How can an antibody grip a surface where oily side chains lie among charges of both signs? It has to cover the nonpolar patches while offering partners to the polar groups it takes out of water. That is the problem at this site on tRNA 5-methylaminomethyl-2-thiouridine synthase TusB.

Target sequence: MLHIIKSEAGFQQAKTYLKKGDDVLFVESACYLAMSVDTTQEWQCYFLEQDMDARGLVTEGRKSLQVTDFKGFVELTERHIASTTWD

Starting antibody Fv: VH: EVQLVQSGAEVKKPGASVKVSCKASGYTFTSLGIHWVRQAPGQGLEWIGGIYTVDDITKYRQKFQGRVTMTADTSTSTVYMELSSLRSEDTAVYYCARLGLDESGRTLIQALKVWGQGTLVTVSS VL: DVQVTQSPSSLSASVGDRVTITCRSSQSEEDKYLPPPISWYLHKPGKAPQLLIYEASNRASGVPDRFSGSGSGTDFTLTISSLQPEDFATYYCMQLLGMRFTFGQGTKVEIK

Predicted structure:
Amino acid sequence: MLHIIKSEAGFQQAKTYLKKGDDVLFVESACYLAMSVDTTQEWQCYFLEQDMDARGLVTEGRKSLQVTDFKGFVELTERHIASTTWD
Amino acid sequence: EVQLVQSGAEVKKPGASVKVSCKASGYTFTSLGIHWVRQAPGQGLEWIGGIYTVDDITKYRQKFQGRVTMTADTSTSTVYMELSSLRSEDTAVYYCARLGLDESGRTLIQALKVWGQGTLVTVSS
Amino acid sequence: DVQVTQSPSSLSASVGDRVTITCRSSQSEEDKYLPPPISWYLHKPGKAPQLLIYEASNRASGVPDRFSGSGSGTDFTLTISSLQPEDFATYYCMQLLGMRFTFGQGTKVEIK
């Protein structure tokens, strides 16, 4: 499943539902979580480049961070049967 | 060079409010939020809260929720911290601080590297 | 709010001693996906705190080689390999969790 996270509050709601094989895409103000999210989880996490740049979050910050553009976002949606958005 | 310059010392009576300013220069103000940390005499460092200016998002330590307000004026590159209902225990040096970048300026440091000079707030009758 | 606990609260040491300070973060189910990056600070009266170590083990610019950090998970250590006169200060660890910071209570390093 793809989880699209739009805020810290959205992540707090979503995290009990995250499972092995899920992808998590952080967008909008959820991109601030790039500062602390654990990237070694069984699920993969991605940060939308446009929203990272808008907030001055340097894309080369944490080397383990996966930053994706809009094309990568489309690819994530194509890899999963379903997606859920968390606000 | 990146700098944070704070307003001068304040003396207040219990029950009053104080508003401390922190003016940023040497970087794009709307990036990398501004945080406030205090140290009361004989006490450790205490995070009060922070403001993330792109989204106007504030995060406060729970014990300050309801007494602290952080605002930003992007036209002057200045953040304000207002603390209300002052008590003697609020006597402290108040610092503003920002996350840093590494020596290359390319890697976000997940730590408060850039600090203001501090503002002494004294609450006494 | 998450708790960050330092040990010891204070210690006495002589110039040239090896000093070790530990930092332990509390964990909750809410925070299991936001593990704490730990940073270390030196603080002297009348001065702003100075960043020493970020992300557990990376030395900040201008920090002498005698300072080193280690650890992972919930347990972290700051080591001063040979204490110098200017190192008598209070040391703090700090954890960034999500969009919030938490300081440890501090460790005062005093002249023996």
């Amino acid at each position: 499943m793809l989880h699209i996270i739009k805020s810290e509050a959205g992540f707090q709601q979503a995290k009990t539902y995250l499972k092995k094989g899920d992808d998590v895409l952080f967008v909008e103000s959820a991109c601030y979580l790039a500062m602390s999210v654990d990237t070694t989880q069984e699920w993969q996490c991605y940060f939308l480049e446009q929203d990272m740049d808008a907030r001055g979050l340097v894309t080369e910050g944490r080397k383990s961070l996966q930053v994706t553009d809009f094309k990568g976002f489309v690819e994530l949606t194509e890899r999963h049967i379903a997606s859920t958005t968390w606000d | 060079e990146v700098q944070l310059v704070q307003s001068g010392a304040e003396v207040k009576k219990p029950g009053a409010s104080v508003k401390v300013s922190c003016k940023a220069s040497g970087y794009t103000f709307t990036s990398l939020g501004i945080h406030w940390v205090r140290q009361a005499p004989g006490q450790g460092l205490e995070w009060i809260g922070g403001i993330y200016t792109v989204d106007d998002i504030t995060k406060y330590r729970q014990k300050f929720q309801g007494r602290v307000t952080m605002t930003a004026d992007t036209s002057t590159s200045t953040v304000y911290m207002e603390l209300s209902s002052l008590r003697s225990e609020d006597t402290a040096v108040y610092y503003c601080a920002r996350l840093g970048l590494d020596e290359s300026g390319r890697t976000l440091i997940q730590a408060l590297k850039v600090w203001g000079q501090g503002t002494l707030v004294t609450v006494s009758s | 709010d998450v708790q960050v606990t330092q040990s010891p609260s204070s210690l006495s040491a002589s110039v040239g001693d090896r000093v070790t300070i530990t930092c332990r973060s509390s964990q909750s189910e809410e925070d299991k996906y936001l593990p704490p990056p730990i940073s270390w600070y030196l603080h002297k009266p009348g001065k702003a705190p100075q960043l020493l170590i970020y992300e557990a083990s990376n030395r900040a610019s201008g920090v002498p080689d005698r300072f080193s950090g280690s650890g992972s998970g919930t347990d972290f250590t700051l080591t001063i390999s040979s204490l110098q006169p200017e190192d008598f200060a209070t040391y703090y660890c700090m954890q960034l969790l999500g969009m919030r910071f938490t300081f440890g209570q501090g460790t005062k390093v005093e002249i023996k």

All structures and binding outcomes here are computed predictions, not measurements. Binder residues carry H: or L: for the heavy or light chain and are numbered sequentially along each; target residues have no prefix. Each mutant is made from and compared with the reference, the best design so far.

## Mutant 1

Problem: L:Lys32, in the CDR-L1 loop, only grazes Asp38 and Gln41. Say whether L:K32E raises predicted binding.

Solution: It doesn't; it lowers it sharply, and the start remains the reference. The mutant cannot be placed reliably on the target, so repulsion from Asp38 is only a possible reason.

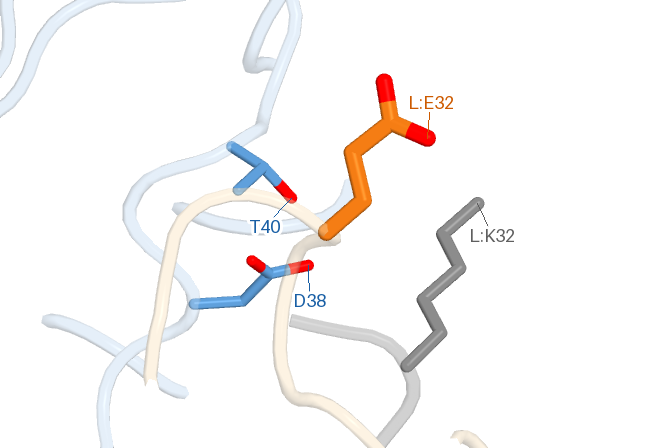
L:K32E overlaid on the reference pose near Asp38 and Thr40, with the old side chain gray, the new one orange and target residues blue. Dashes in these pictures mark polar contacts in a single prediction; the text goes by what most predictions agree on, which may be fewer bonds.

## Mutant 2

Problem: L:Pro35, in the same loop, rests against Asp38. What's the binding verdict on L:P35I?

Solution: Favorable: much stronger predicted binding, and this becomes the reference. Isoleucine keeps the Asp38 contact and adds a backbone hydrogen bond with Ser36. Proline lacks an amide hydrogen and restricts the backbone, so replacing it may let the loop pair with the target. Heavy-chain contacts shift too, with new packing against Met35, Gly56 and Glu60.

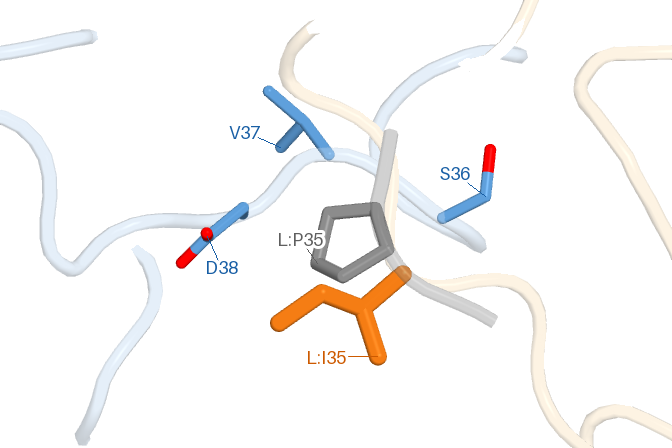
L:P35I with Ser36, Val37 and Asp38.

## Mutant 3

Problem: H:Arg106 in CDR-H3 lies against Glu60, and L:Arg100 in CDR-L3 forms a salt bridge with Glu8. Is the interaction likely to be reinforced by H:R106T + L:R100L?

Solution: No, likely badly undermined, so the reference stands. H:Thr106 still touches Glu60 and bonds to its backbone, whereas L:Leu100 has no lasting target contact. The lost salt bridge is a plausible cause, but the pairing leaves the blame unassigned.

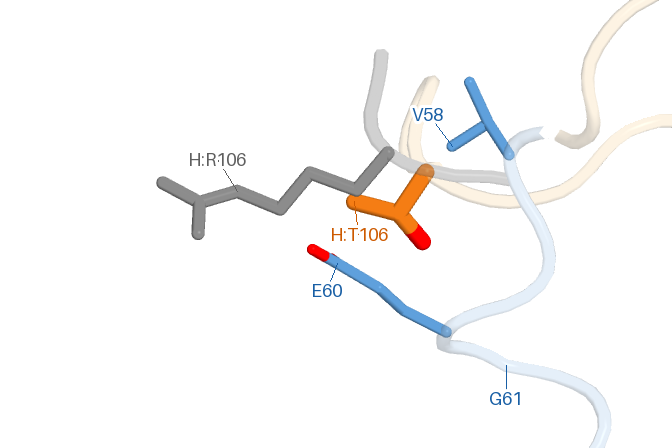
H:R106T with Val58, Glu60 and Gly61.

## Mutant 4

Problem: H:Asp55 in CDR-H2 touches Ser29, hydrogen-bonds to Tyr32 and forms a salt bridge with Arg55. L:Met99 in CDR-L3 also meets Tyr32. Say whether H:D55W + L:M99V raises predicted binding.

Solution: It doesn't; it lowers it greatly, and neither swap is kept. No trustworthy pose emerges. Tryptophan cannot supply the charge pairing and valine may fall short of Tyr32, so either could contribute.

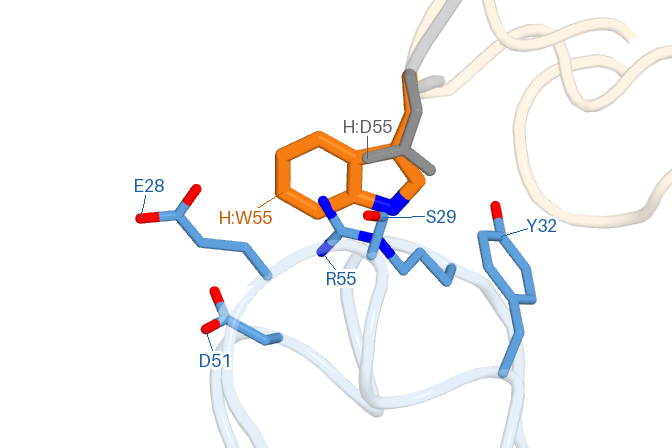
H:D55W overlaid on the reference pose with Glu28, Ser29, Tyr32, Asp51 and Arg55.

## Mutant 5

Problem: H:Ser31 in CDR-H1 sits against Arg55, hydrogen-bonds to the backbones of Arg55 and Gly56, and bonds to Tyr32 through its own backbone. What's the binding verdict on H:S31K?

Solution: Indifferent: no real predicted change, and the reference stays. Lysine bonds to the Asp53 backbone and lies along Arg55 and Gly56, apparently trading one set of contacts for another of similar worth.

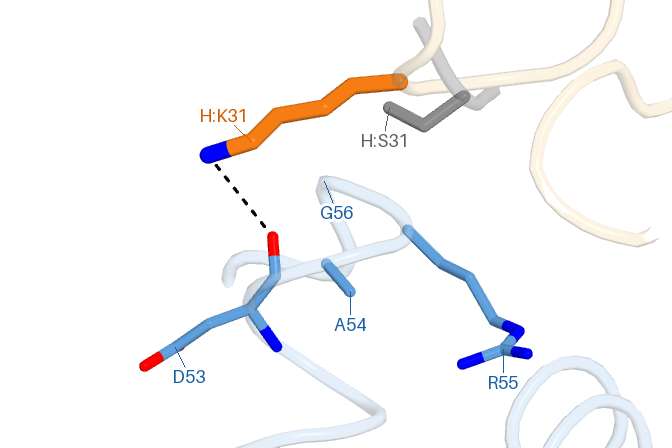
H:S31K with Asp53, Ala54, Arg55 and Gly56.

## Mutant 6

Problem: H:Gln110 in CDR-H3 presses against Met35 and Arg62. Is the interaction likely to be reinforced by H:Q110L?

Solution: Yes, likely reinforced, making this the new reference. Leucine touches the same residues, although some contacts elsewhere lapse. A nonpolar side chain probably suits methionine and the hydrocarbon stem of arginine better, sparing the cost of taking an amide out of water.

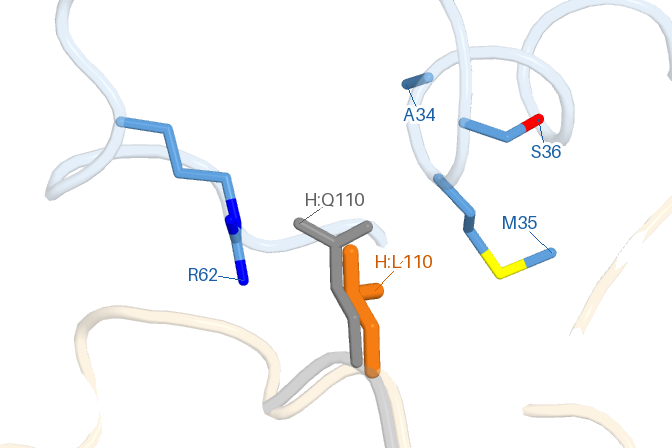
H:Q110L with Ala34, Met35, Ser36 and Arg62.

## Mutant 7

Problem: L:Tyr33 in CDR-L1 nestles among Phe11, Lys15, Leu18, Gln41 and Trp43, and its backbone pairs with that of Asp38. Say whether L:Y33L raises predicted binding.

Solution: It doesn't; it lowers it, so tyrosine stays. Leucine retains those partners except Leu18, while the backbones of L:Glu29 and L:Lys32 lose their bonds to Lys15. The ring seems to fill this pocket better and steady the surrounding loop.

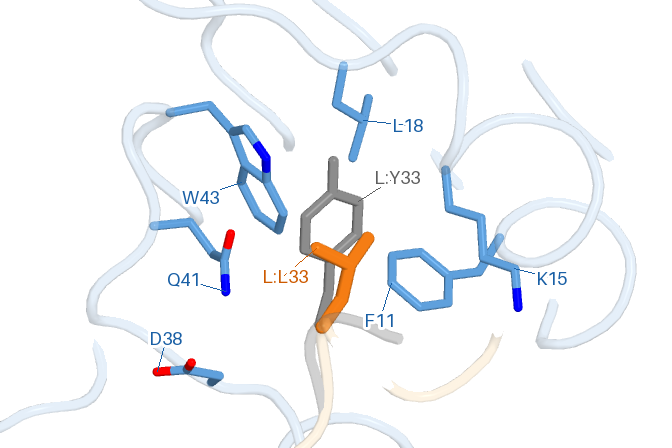
L:Y33L with Phe11, Lys15, Leu18, Asp38, Gln41 and Trp43.

## Mutant 8

Problem: H:Arg106 leans on Glu60 in the reference. What's the binding verdict on H:R106G?

Solution: Indifferent: predicted binding holds level, and the swap is not adopted. Glycine merely brushes Val58 and Glu60, so the arginine side chain appears dispensable. That points toward L:R100L as the trouble in mutant 3, without proving it.

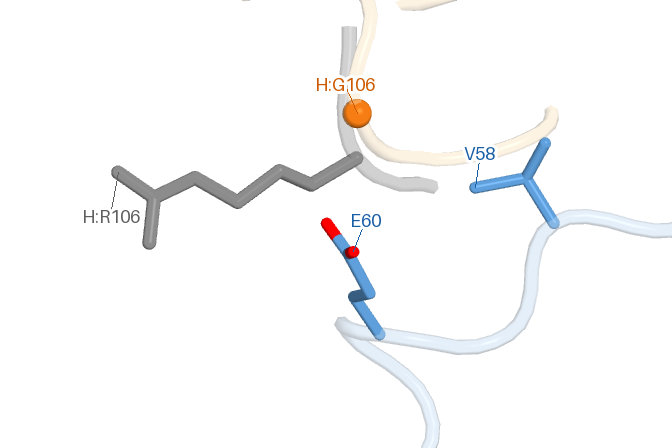
H:R106G with Val58 and Glu60.

## Mutant 9

Problem: H:Ala111 in CDR-H3 makes no persistent contact with the target. Is the interaction likely to be reinforced by H:A111G?

Solution: No, likely left as is, and the reference is unchanged. Glycine finds no partner either, and the loop presumably tolerates losing the methyl group.

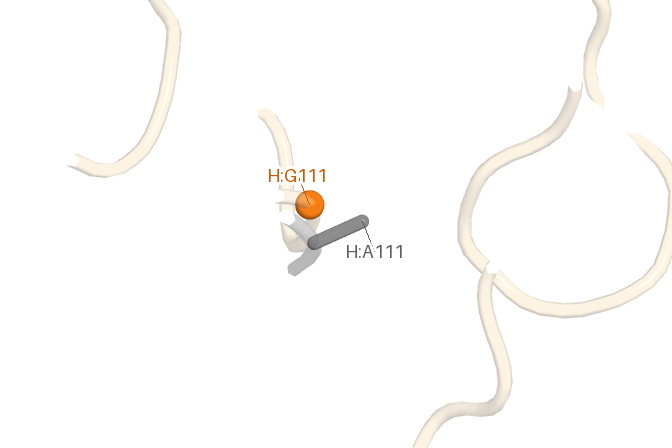
H:A111G, with no target residue near enough to draw.

## Mutant 10

Problem: L:Tyr33 still occupies the pocket of Phe11, Lys15, Leu18, Gln41 and Trp43, with its backbone bonded to Asp38. Say whether L:Y33V raises predicted binding.

Solution: It doesn't; it lowers it, and the swap is dropped. Like leucine, valine misses Leu18, and the same loop bonds to Lys15 disappear. A new salt bridge from L:Asp31 to Lys15 does not make up the difference. Being nonpolar is apparently insufficient without the ring's reach.

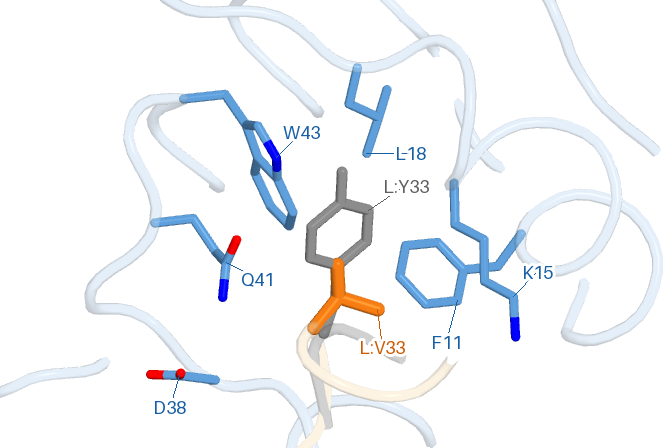
L:Y33V with Phe11, Lys15, Leu18, Asp38, Gln41 and Trp43.

## Mutant 11

Problem: L:Gly98 in CDR-L3 scarcely reaches Glu8. What's the binding verdict on L:G98K?

Solution: Indifferent: no real change is computed, so glycine remains. Lysine lies against Glu8 without forming a salt bridge, and L:Lys32 loses its hold on Lys15. The gain and loss may cancel.

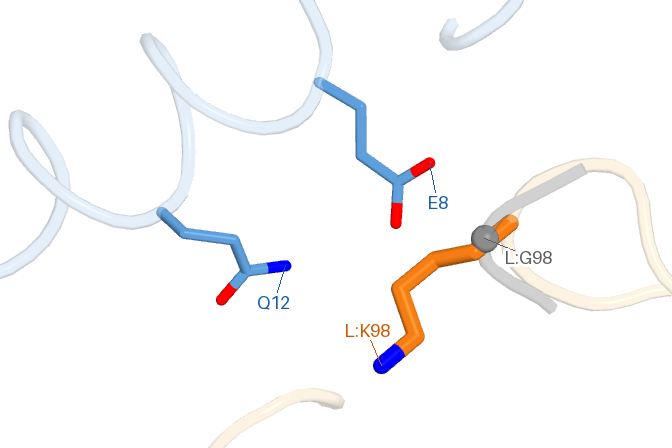
L:G98K with Glu8 and Gln12.

## Mutant 12

Problem: H:Lys59 in CDR-H2 makes a salt bridge with Glu8. Is the interaction likely to be reinforced by H:K59D?

Solution: No, likely undermined, and lysine is retained. Aspartate puts a negative charge beside Glu8, probably turning attraction into repulsion.

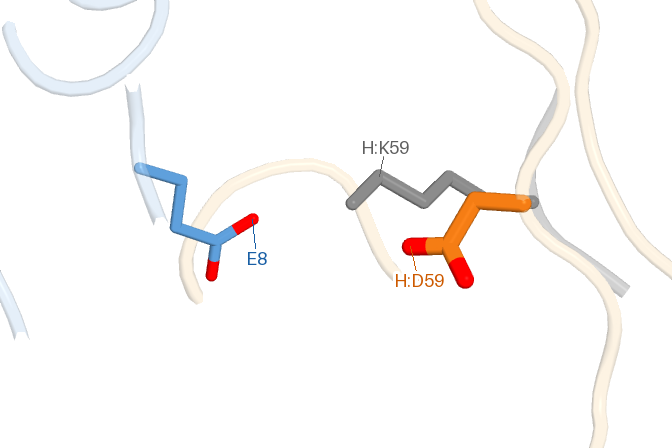
H:K59D with Glu8.

## Mutant 13

Problem: H:Ser31 now only skims Arg55 and Gly56, while H:Thr53 in CDR-H2 has no regular target partner. Say whether H:S31K + H:T53I raises predicted binding.

Solution: It does, and both swaps enter the reference. H:Lys31 bonds to the Asp53 backbone and covers Arg55 and Gly56, while neighboring H:Leu32 gains a backbone bond with Arg55. H:Ile53 stays off the target. H:S31K alone is neutral in an earlier reference, so the gain could reflect isoleucine shaping the loops, the changed background, or cooperation between the swaps.

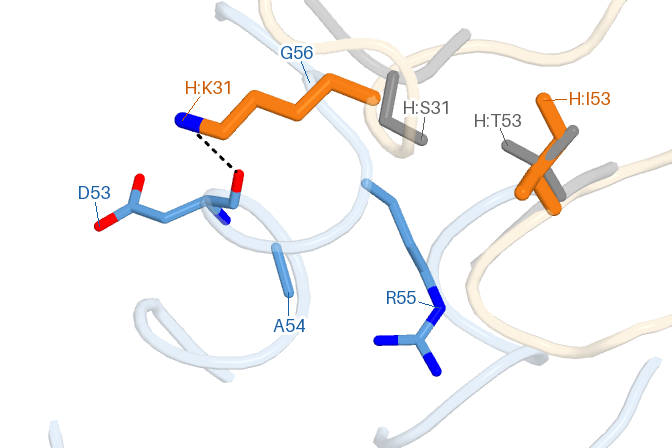
H:S31K + H:T53I with Asp53, Ala54, Arg55 and Gly56.

## Mutant 14

Problem: L:Lys32 now rests on Lys15 and bonds to it through its own backbone. What's the binding verdict on L:K32E in this setting?

Solution: Indifferent: predicted binding is about the same, and the reference holds. Glutamate preserves these contacts, which do not require a positive charge. The contrast with mutant 1 suggests that a swap's cost depends on how its loop is seated.

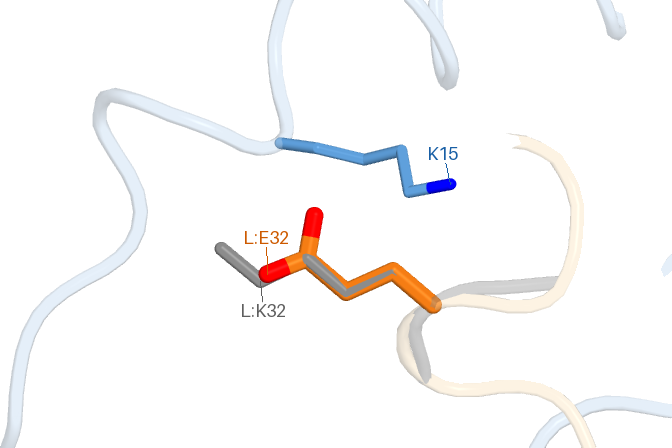
L:K32E with Lys15.

## Mutant 15

Problem: L:Glu55 in CDR-L2 forms a salt bridge with Arg62. Is the interaction likely to be reinforced by L:E55Y?

Solution: No, likely undermined, so glutamate stays. Tyrosine hardly meets Arg62, which also loses its contact with H:Thr107 and its bond to the H:Leu108 backbone. The acid may hold Arg62 in position for CDR-H3.

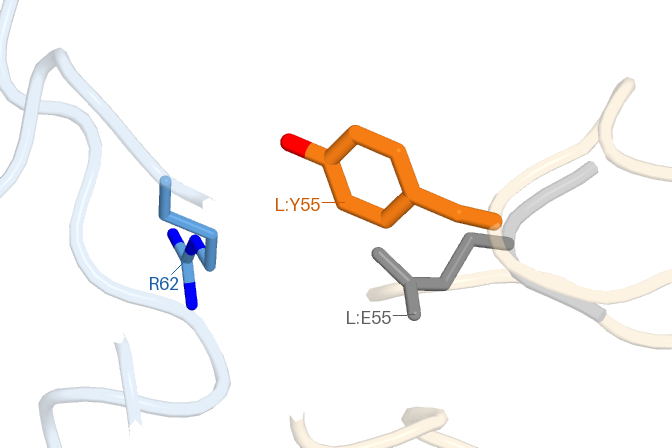
L:E55Y with Arg62.

## Mutant 16

Problem: H:Asp55 still touches Ser29, hydrogen-bonds to Tyr32 and pairs with the charge of Arg55. Say whether H:D55A raises predicted binding.

Solution: It doesn't; it lowers it steeply, and the reference stands. Alanine only rests against Tyr32, and Arg55 also loses its contacts with H:Lys31 and H:Leu32. Aspartate seems to organize this polar cluster, and its removal could be enough to explain mutant 4.

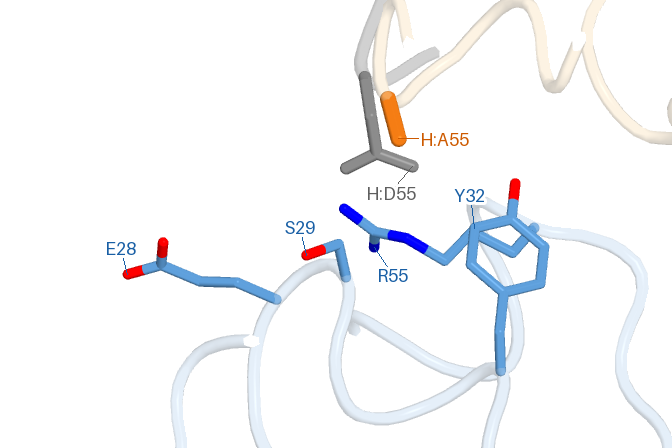
H:D55A with Glu28, Ser29, Tyr32 and Arg55.

## The resulting design

The best design is mutant 13, which carries L:P35I + H:Q110L + H:S31K + H:T53I. It is predicted to bind far better than the start, with a confidently modelled interface.

Final sequence: VH: EVQLVQSGAEVKKPGASVKVSCKASGYTFTKLGIHWVRQAPGQGLEWIGGIYIVDDITKYRQKFQGRVTMTADTSTSTVYMELSSLRSEDTAVYYCARLGLDESGRTLILALKVWGQGTLVTVSS VL: DVQVTQSPSSLSASVGDRVTITCRSSQSEEDKYLIPPISWYLHKPGKAPQLLIYEASNRASGVPDRFSGSGSGTDFTLTISSLQPEDFATYYCMQLLGMRFTFGQGTKVEIK

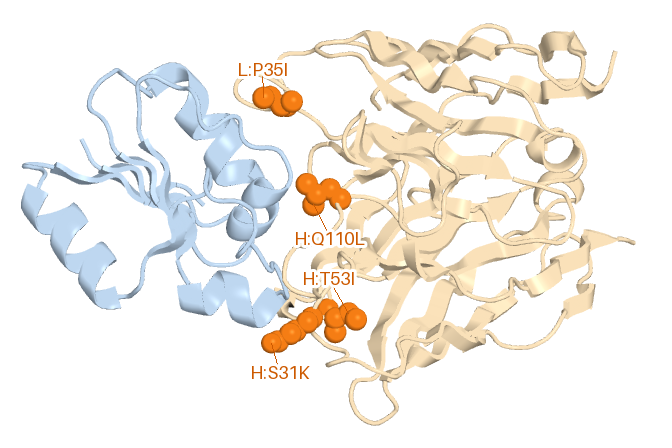
The whole final complex, with the target pale blue, the binder pale orange and side chains that differ from the start as orange spheres.

## What this target wants

For packing, the predictions favor a large aromatic residue like L:Tyr33 that reaches Leu18, and a nonpolar one like H:Leu110 against Met35 and Arg62. They prefer L:Ile35, whose backbone can pair with Ser36, to proline. H:Lys31 and H:Ile53 are favored together, with their separate shares unresolved.

Around that packing, they favor complementary charges: H:Asp55 for Arg55 and nearby Tyr32, L:Glu55 for Arg62, and H:Lys59, possibly with L:Arg100, for Glu8. The swaps to avoid are those that remove or reverse these charges or shrink L:Tyr33. H:Arg106, H:Ala111 and L:Gly98 tolerate the single swaps tried, while an acid in place of L:Lys32 is harmless in one predicted setting and very costly in another.